The target is a bacterial acyl carrier protein.

Target sequence: MSQVNQRVRQLLSDVLGVPVEQIGEKATRDDFQNWDSAANVQLLMAIEGEFGVTLSVDDAADLLSVELIVAILTERGVS

Starting antibody Fv, with heavy (HC) and light (LC) chains each numbered sequentially: VH: EVQLQQSGPELVKPGASVKISCKTSGYTFTDHNIYWVKQSLGKSLEWIGGNLIGVGRTTYKQFFKGKATLTVDKSSSTAYMELRSLTSEDSAVYYCARESEESAEVMDFWGQGTSVTVSS VL: DIVMTQSQKFMSTSVGDRVSVTCKSSQNIDNFLAWYQQKPGQSPKALIYSASSRFSGVPDHFTGSGSGTDFTLTISNVQSADLAEYFCQQYFNDPLTFGGGTKLEIK

The two are predicted to dock like this:
Amino acid sequence: MSQVNQRVRQLLSDVLGVPVEQIGEKATRDDFQNWDSAANVQLLMAIEGEFGVTLSVDDAADLLSVELIVAILTERGVS
Amino acid sequence: EVQLQQSGPELVKPGASVKISCKTSGYTFTDHNIYWVKQSLGKSLEWIGGNLIGVGRTTYKQFFKGKATLTVDKSSSTAYMELRSLTSEDSAVYYCARESEESAEVMDFWGQGTSVTVSS
Amino acid sequence: DIVMTQSQKFMSTSVGDRVSVTCKSSQNIDNFLAWYQQKPGQSPKALIYSASSRFSGVPDHFTGSGSGTDFTLTISNVQSADLAEYFCQQYFNDPLTFGGGTKLEIK
Repeated sequence: MSQVNQRVRQLLSDVLGVPVEQIGEKATRDDFQNWDSAANVQLLMAIEGEFGVTLSVDDAADLLSVELIVAILTERGVS
Repeated sequence: EVQLQQSGPELVKPGASVKISCKTSGYTFTDHNIYWVKQSLGKSLEWIGGNLIGVGRTTYKQFFKGKATLTVDKSSSTAYMELRSLTSEDSAVYYCARESEESAEVMDFWGQGTSVTVSS
Repeated sequence: DIVMTQSQKFMSTSVGDRVSVTCKSSQNIDNFLAWYQQKPGQSPKALIYSASSRFSGVPDHFTGSGSGTDFTLTISNVQSADLAEYFCQQYFNDPLTFGGGTKLEIK
């Protein structure tokens, strides 16, 4: 799912205002101070819009790293 | 030195199960995912799935759901693959491989392989 | 699933020659392509990631090129140690898939 990883990092770049080059394939919420709860609300909406999915409350609580987001999307059948 | 040491060859009867171990050393186990690959004689490599160790998840190629079960033991830095309900179609060499740092989903270090032979 | 095709199953070459191993994907995979070398009786060894980037310790006579659907591994100044089977692998989408392999041999 490396193209999904790339797309998730681009969305995160847009939400955080950070160049995508600074967001690693396994970047975590702890790597960025501005990746807070408000940013996660924006990220959730961006993910649902980009991939055409609706994430559960449990899925939304797990927006904690790029790799975990990609794994959740894969489990929801995104490609 | 990065090393993935797999368990030894298996000769088993149809319907049996085997559990292949992949003991890692030379790096921090949770920093790299482990993928599993099947190589049948004279055939290409076939991806089975992966232990996504850092996020505590597993992924499977659809065909291998129900055939393979991937687990880890973090305390021993060991990944496992169990294959169930074996048939002659399952006879192959099975590899574990470490996901590279340079690029996700590319496997830089591989185990020596575990031969599984299902007798007819 | 993304099908990876290596149309040449066997290729003959001579020591000192230049050989190109080709790989074609059934759809666009951007640059999400890796190359592996497998010598007889050994496990695969990673050579190339991102279509053209060499892993550390891989000799510079291995060159990866291409993007989209058409990819090439070029081996310049072939040496006896390069006699192996070469596989491409896409990692654009799951499931990860491999080409059928290309075996190099000396004429």

All structures and binding effects here come from computation, not from measurement.

Round 1: what do HC N33Y, V55Y and A104T do together? HC N33 hydrogen-bonds to the target's E67, V55 rests against its E67 and L68, and the backbone of A104 bonds to its E25.

Result: a large predicted loss, so the starting design remains the parent. HC Y33 touches E67 without the hydrogen bond, while Y55 and T104 add bonds to the target's S65 and E25. HC E105 also loses its bonds to the target's S2. Two bulky rings may shift the fit, though no single replacement can be blamed.

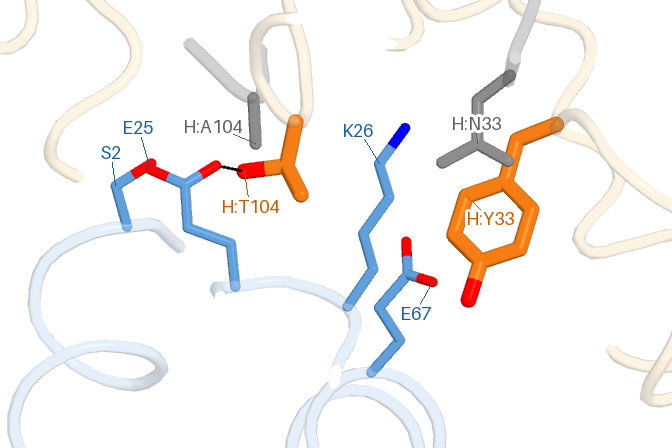
HC A104T and N33Y beside target S2, E25, K26 and E67, with old side chains in gray, new ones in orange and target residues in blue. Throughout, dashed lines are the polar contacts of just the one model drawn; the text goes by what most predictions agree on, which may be fewer bonds.

Round 2: how does LC D94V fare? The aspartate lies against the target's first residue, M1, and hydrogen-bonds to its backbone.

Result: the variant is predicted to bind far more weakly, and it cannot be placed reliably on the target. Valine's side chain cannot form hydrogen bonds, so this parent may depend on that polar link to M1.

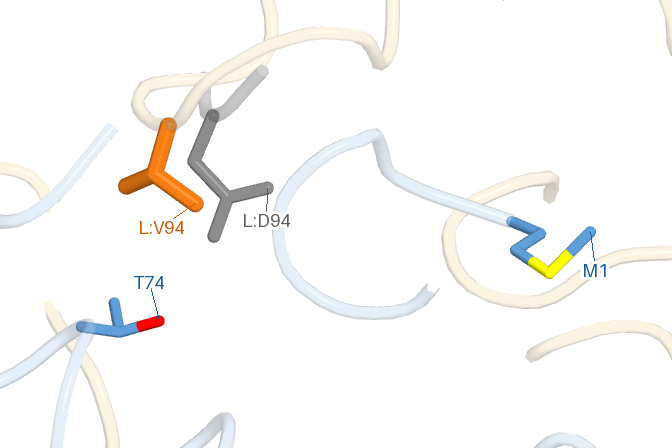
LC D94V with target M1 and T74.

Round 3: what about HC E99Y with LC F32Y and D94E? HC E99 forms a salt bridge with the target's K26, though it also sits near the like-charged E67. LC F32 covers the target's S2 and Q3, and LC D94 holds M1.

Result: predicted binding is sharply reduced, with no dependable picture of the complex. Tyrosine cannot keep the salt bridge, which is one possible cause among the three changes.

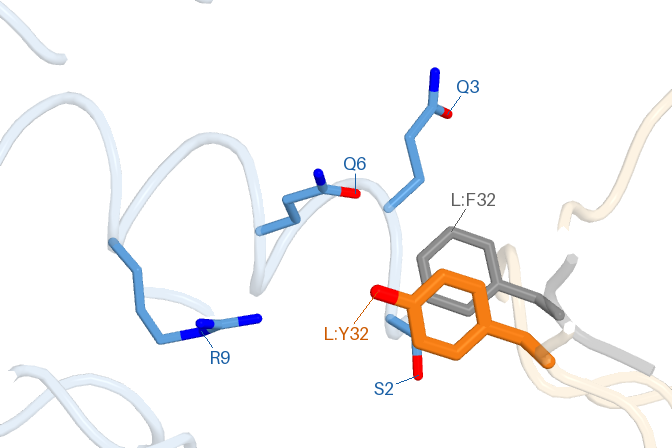
LC F32Y with target S2, Q3, Q6 and R9.

Round 4: what happens with LC F32M alone? The phenylalanine ring sits against the target's S2 and Q3.

Result: predicted binding is essentially unchanged, and the parent stays. Methionine touches the same residues, suggesting that a flexible nonpolar chain can stand in for the ring.

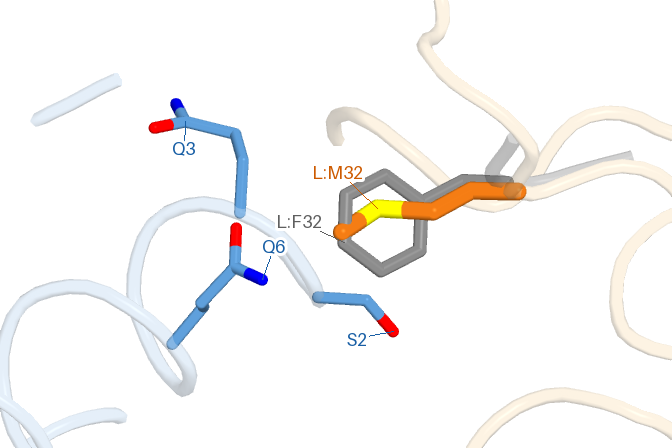
LC F32M with target S2, Q3 and Q6.

Round 5: how do HC N33D and L52A combine with LC F92R? HC N33 bonds to the target's E67, and L52 only grazes its A71. LC F92 pairs backbone to backbone with the target's S2 and Q3 and leans on Q3.

Result: the combination is expected to hurt badly, and its position on the target is uncertain. Aspartate would bring a negative charge near E67, but the other replacements could matter as much.

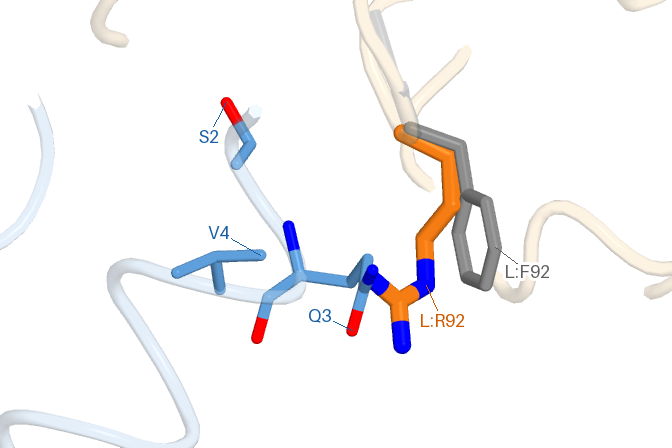
LC F92R, laid onto the earlier design's pose, with target S2, Q3 and V4.

Round 6: what follows from HC R57K and S103E? HC R57 forms salt bridges with the target's D62 and E75 and lies along its L68, A71 and E75. HC S103 brushes the target's E25.

Result: a predicted loss. Lysine keeps E75 and L68 but gives up D62, probably because its compact charged tip cannot span the acids as arginine's broad one does. HC E103 also puts a negative charge beside E25. Either could be costly.

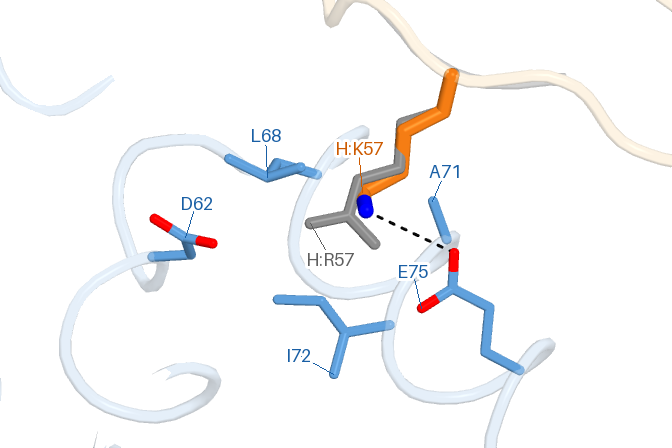
HC R57K with target D62, L68, A71, I72 and E75.

Round 7: what do HC V55I, LC F32H and LC D94N do as a set? In the parent, HC V55 touches the target's E67 and L68, LC F32 its S2 and Q3, and LC D94 its M1.

Result: they are predicted to diminish binding greatly. No trustworthy arrangement of the complex emerges, so contacts cannot explain the drop.

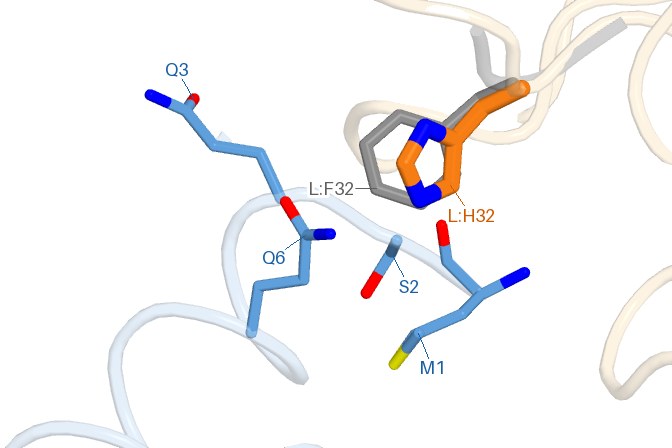
LC F32H with target M1, S2, Q3 and Q6.

Round 8: and HC V55I with HC T59Q and LC D94H? HC V55 meets the target's E67 and L68, T59 has no lasting contact, and LC D94 bonds to the backbone of the target's M1.

Result: predicted binding is improved, and all three replacements enter the new parent. HC I55 covers the same patch with a slightly larger nonpolar group, Q59 just reaches the target's A71 and T74, and LC H94 keeps the bond to M1. Modest extra contact with the old links intact may explain the gain, but the credit cannot be divided.

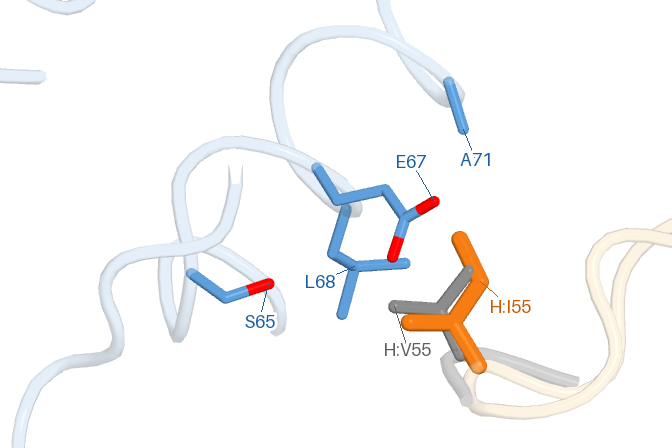
HC V55I with target S65, E67, L68 and A71.

Round 9: what is the effect of HC R57N with LC F92H? HC R57 bridges the target's D62 and E75, while LC F92 lines up with its S2 and Q3.

Result: a large predicted loss, with no clear docking position. Short, neutral asparagine can form neither salt bridge, a plausible cause, although histidine may contribute.

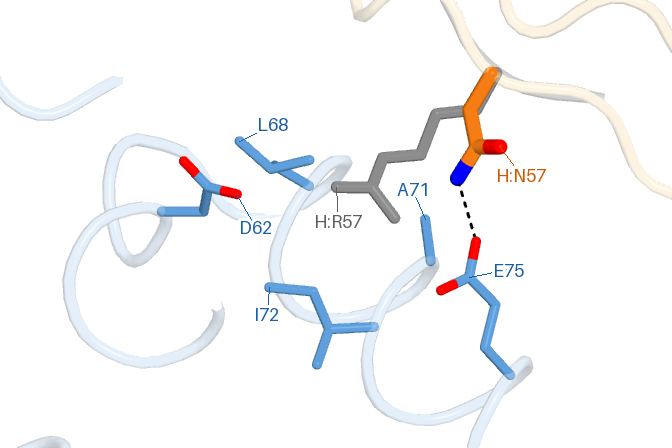
HC R57N with target D62, L68, A71, I72 and E75.

Round 10: what does HC A104M do by itself? The alanine engages the target only through a backbone hydrogen bond to E25.

Result: this design is predicted to bind more tightly and becomes the parent. Methionine keeps the bond and settles against the target's E25, K26 and E67. These charged residues have hydrocarbon stems, and a slender, flexible side chain probably fits among them, covering surface that alanine cannot reach.

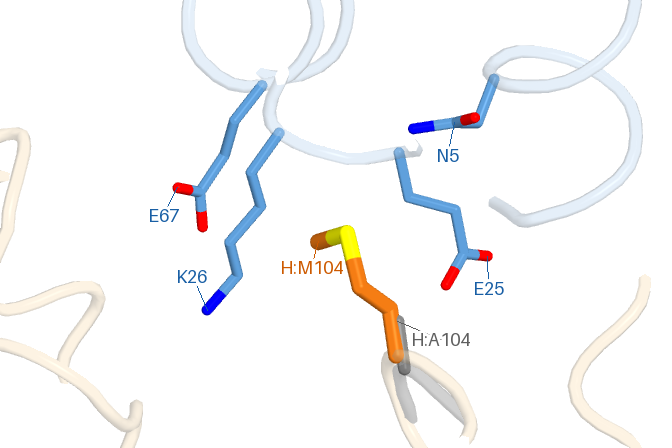
HC A104M with target N5, E25, K26 and E67.

Round 11: how do HC R57Y, HC M104F and LC H94D fare? HC R57 pairs with the target's D62 and E75, and M104 lies among its E25, K26 and E67. LC H94 now simply rests on the target's M1.

Result: predicted binding is greatly reduced. HC Y57 still lies on the target's helix but forms no salt bridges, and F104 leaves K26 while picking up S2 and N5. LC D94 restores the bond to M1. The lost charge pairing and the ring's altered fit are both suspects.

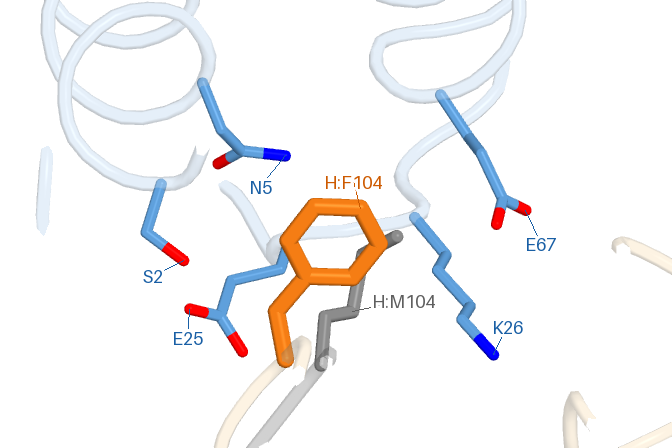
HC M104F with target S2, N5, E25, K26 and E67.

Round 12: what about the neighboring replacements LC F92N, N93T and H94V? LC F92 pairs with the backbone of the target's S2 and Q3, N93 hydrogen-bonds to its Q3, and H94 touches its M1.

Result: the trio is expected to hurt. LC N92 extends the backbone pairing to M1 and V94 stays against M1, but T93 abandons Q3 for the target's S79. Losing the Q3 bond or the aromatic surface may outweigh the added pairing.

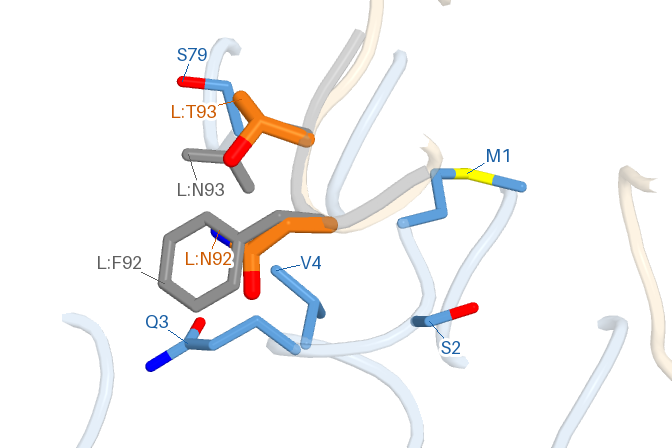
LC F92N and N93T with target M1, S2, Q3, V4 and S79.

Round 13: what does HC Q59V change? The glutamine makes only glancing contact with the target's T74.

Result: the variant is predicted to bind more weakly. Valine makes no consistent contact, like the similarly short threonine before it. Reach or polarity may help here, though so faint a contact explains little.

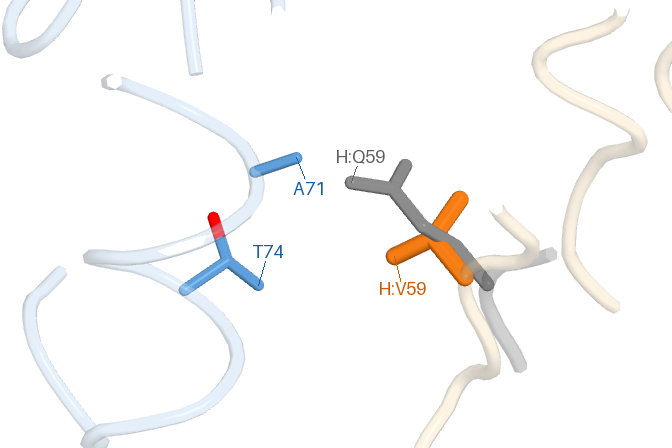
HC Q59V with target A71 and T74.

Round 14: how does LC F32M behave alongside LC L96P? In this parent, LC F32 touches only the target's S2, and L96 has no persistent contact.

Result: a predicted gain, and both replacements are carried forward. LC M32 spreads across the target's S2, Q3 and Q6, while P96 still makes no regular contact. HC S103 takes over from HC E105 in bonding to the target's M1 backbone. LC Y91 trades its bonds to S2 for contact with M1, and LC H94 reaches the target's T74. Proline may reshape its loop, but F32M alone was neutral in an earlier parent and L96P is untested alone, so neither earns sole credit.

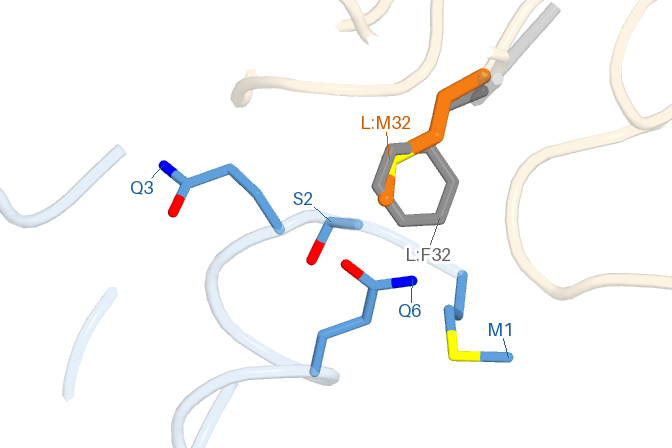
LC F32M with target M1, S2, Q3 and Q6.

Round 15: what happens with HC N33D and LC M32F? HC N33 hydrogen-bonds to the target's E67, and LC M32 spans its S2, Q3 and Q6.

Result: the pair is predicted to diminish binding. HC D33 gains a salt bridge to the target's K26 but faces the like-charged E67 in place of a hydrogen bond. LC F32 misses Q6. Repulsion and reduced coverage could each cost more than the bridge returns.

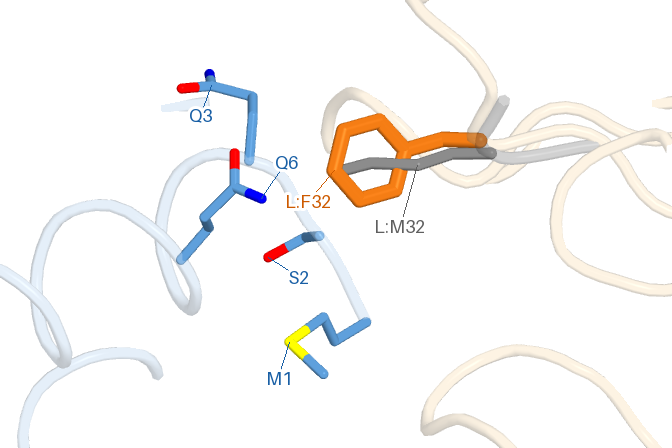
LC M32F with target M1, S2, Q3 and Q6.

Round 16: and HC N33P on its own? The asparagine's contact is its hydrogen bond to the target's E67.

Result: predicted binding is reduced. Proline has no hydrogen to donate and only skims K26 and E67. HC M104 slips off those same target residues, and HC S103 loses its bond to M1. Asparagine thus appears to steady the surrounding fit as well as bonding to E67.

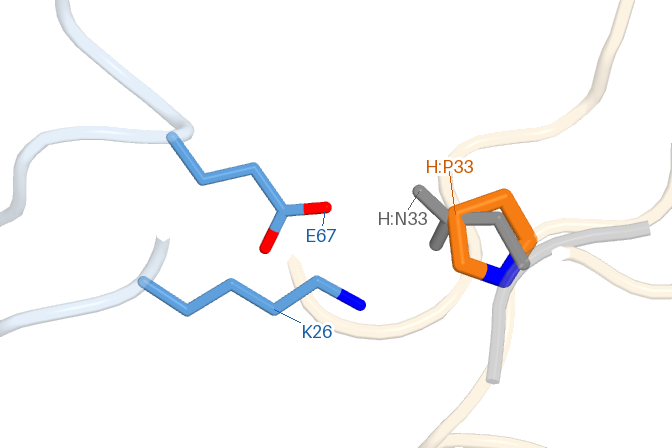
HC N33P with target K26 and E67.

Round 17: what do HC R57Q and LC F92W do together? HC R57 ties into the target's D62 and E75, and LC F92 meets its Q3 through both backbone and side chain.

Result: a predicted loss. HC Q57 retains only the target's L68. LC W92 extends the backbone pairing to M1 and S2, but LC M32 comes off Q3 and Q6. The missing salt bridges are a likely factor, though the larger ring may also disturb its neighbors.

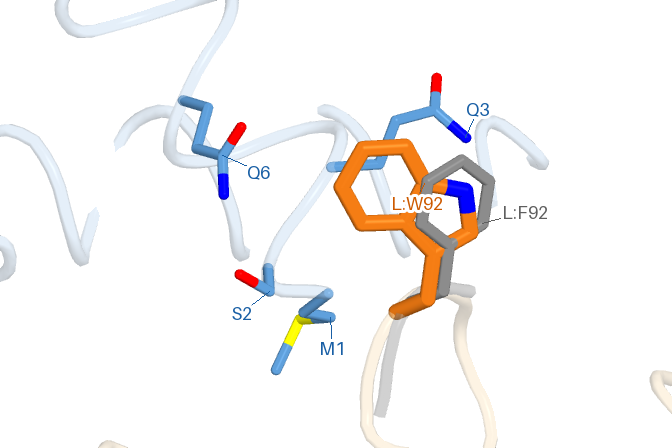
LC F92W with target M1, S2, Q3 and Q6.

Round 18: how does HC M104Y compare? The methionine lies against the target's E25, K26 and E67, with its backbone bonded to E25.

Result: this replacement is expected to hurt. Tyrosine keeps the backbone bond and touches K26, E67 and now M1, but no longer lies against E25. HC S103 and LC Y91 lose their contacts with M1. A broad, rigid ring probably fits this space less well than methionine does.

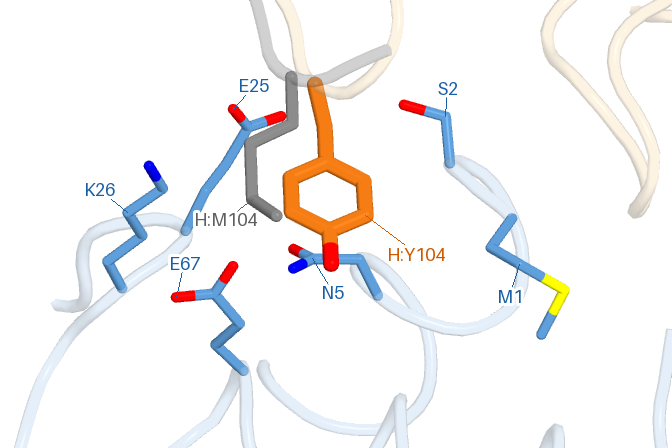
HC M104Y with target M1, S2, N5, E25, K26 and E67.

The best design overall comes from round 14 and carries HC V55I, T59Q and A104M with LC F32M, D94H and L96P. It is predicted to bind far more tightly than the start, and its interface is modelled with confidence.

Final sequence: VH: EVQLQQSGPELVKPGASVKISCKTSGYTFTDHNIYWVKQSLGKSLEWIGGNLIGIGRTQYKQFFKGKATLTVDKSSSTAYMELRSLTSEDSAVYYCARESEESMEVMDFWGQGTSVTVSS VL: DIVMTQSQKFMSTSVGDRVSVTCKSSQNIDNMLAWYQQKPGQSPKALIYSASSRFSGVPDHFTGSGSGTDFTLTISNVQSADLAEYFCQQYFNHPPTFGGGTKLEIK

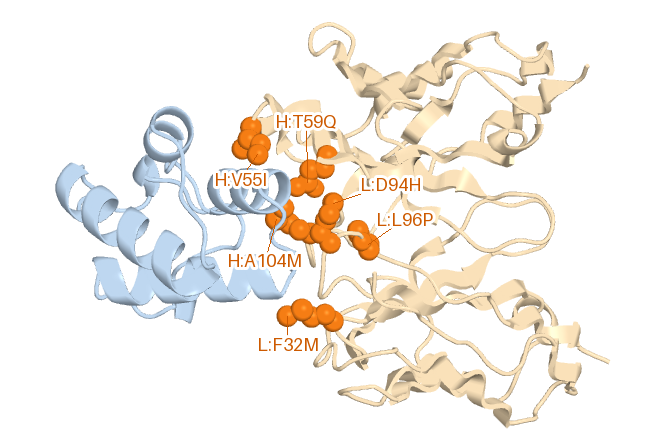
The whole final complex, with the target in pale blue, the binder in pale orange and side chains that differ from the start as orange spheres.

So what does this target want? Along its helical surface, the predictions favor arginine at HC 57 to bridge D62 and E75, a branched nonpolar residue such as isoleucine at HC 55 against E67 and L68, and glutamine over valine at HC 59. Every variant lacking that arginine is predicted to bind more weakly, though each carries other replacements too.

Around the target's E25, K26 and E67, they favor a neutral hydrogen-bond donor, asparagine, at HC 33, and flexible methionine over alanine or an aromatic ring at HC 104. HC D31, through its backbone, and HC E99, through its charge, hold K26.

At the target's N-terminus, the favored arrangement has LC M32 across S2, Q3 and Q6, LC F92 and N93 on Q3, and HC S103 and LC Y91 on M1, with LC P96 nearby. LC H94 ends up against the target's T74 and S79. The predictions argue against valine at LC 94, against new acids beside the target's E25 or E67, and against giving up salt bridges or side-chain hydrogen bonds merely to add bulk.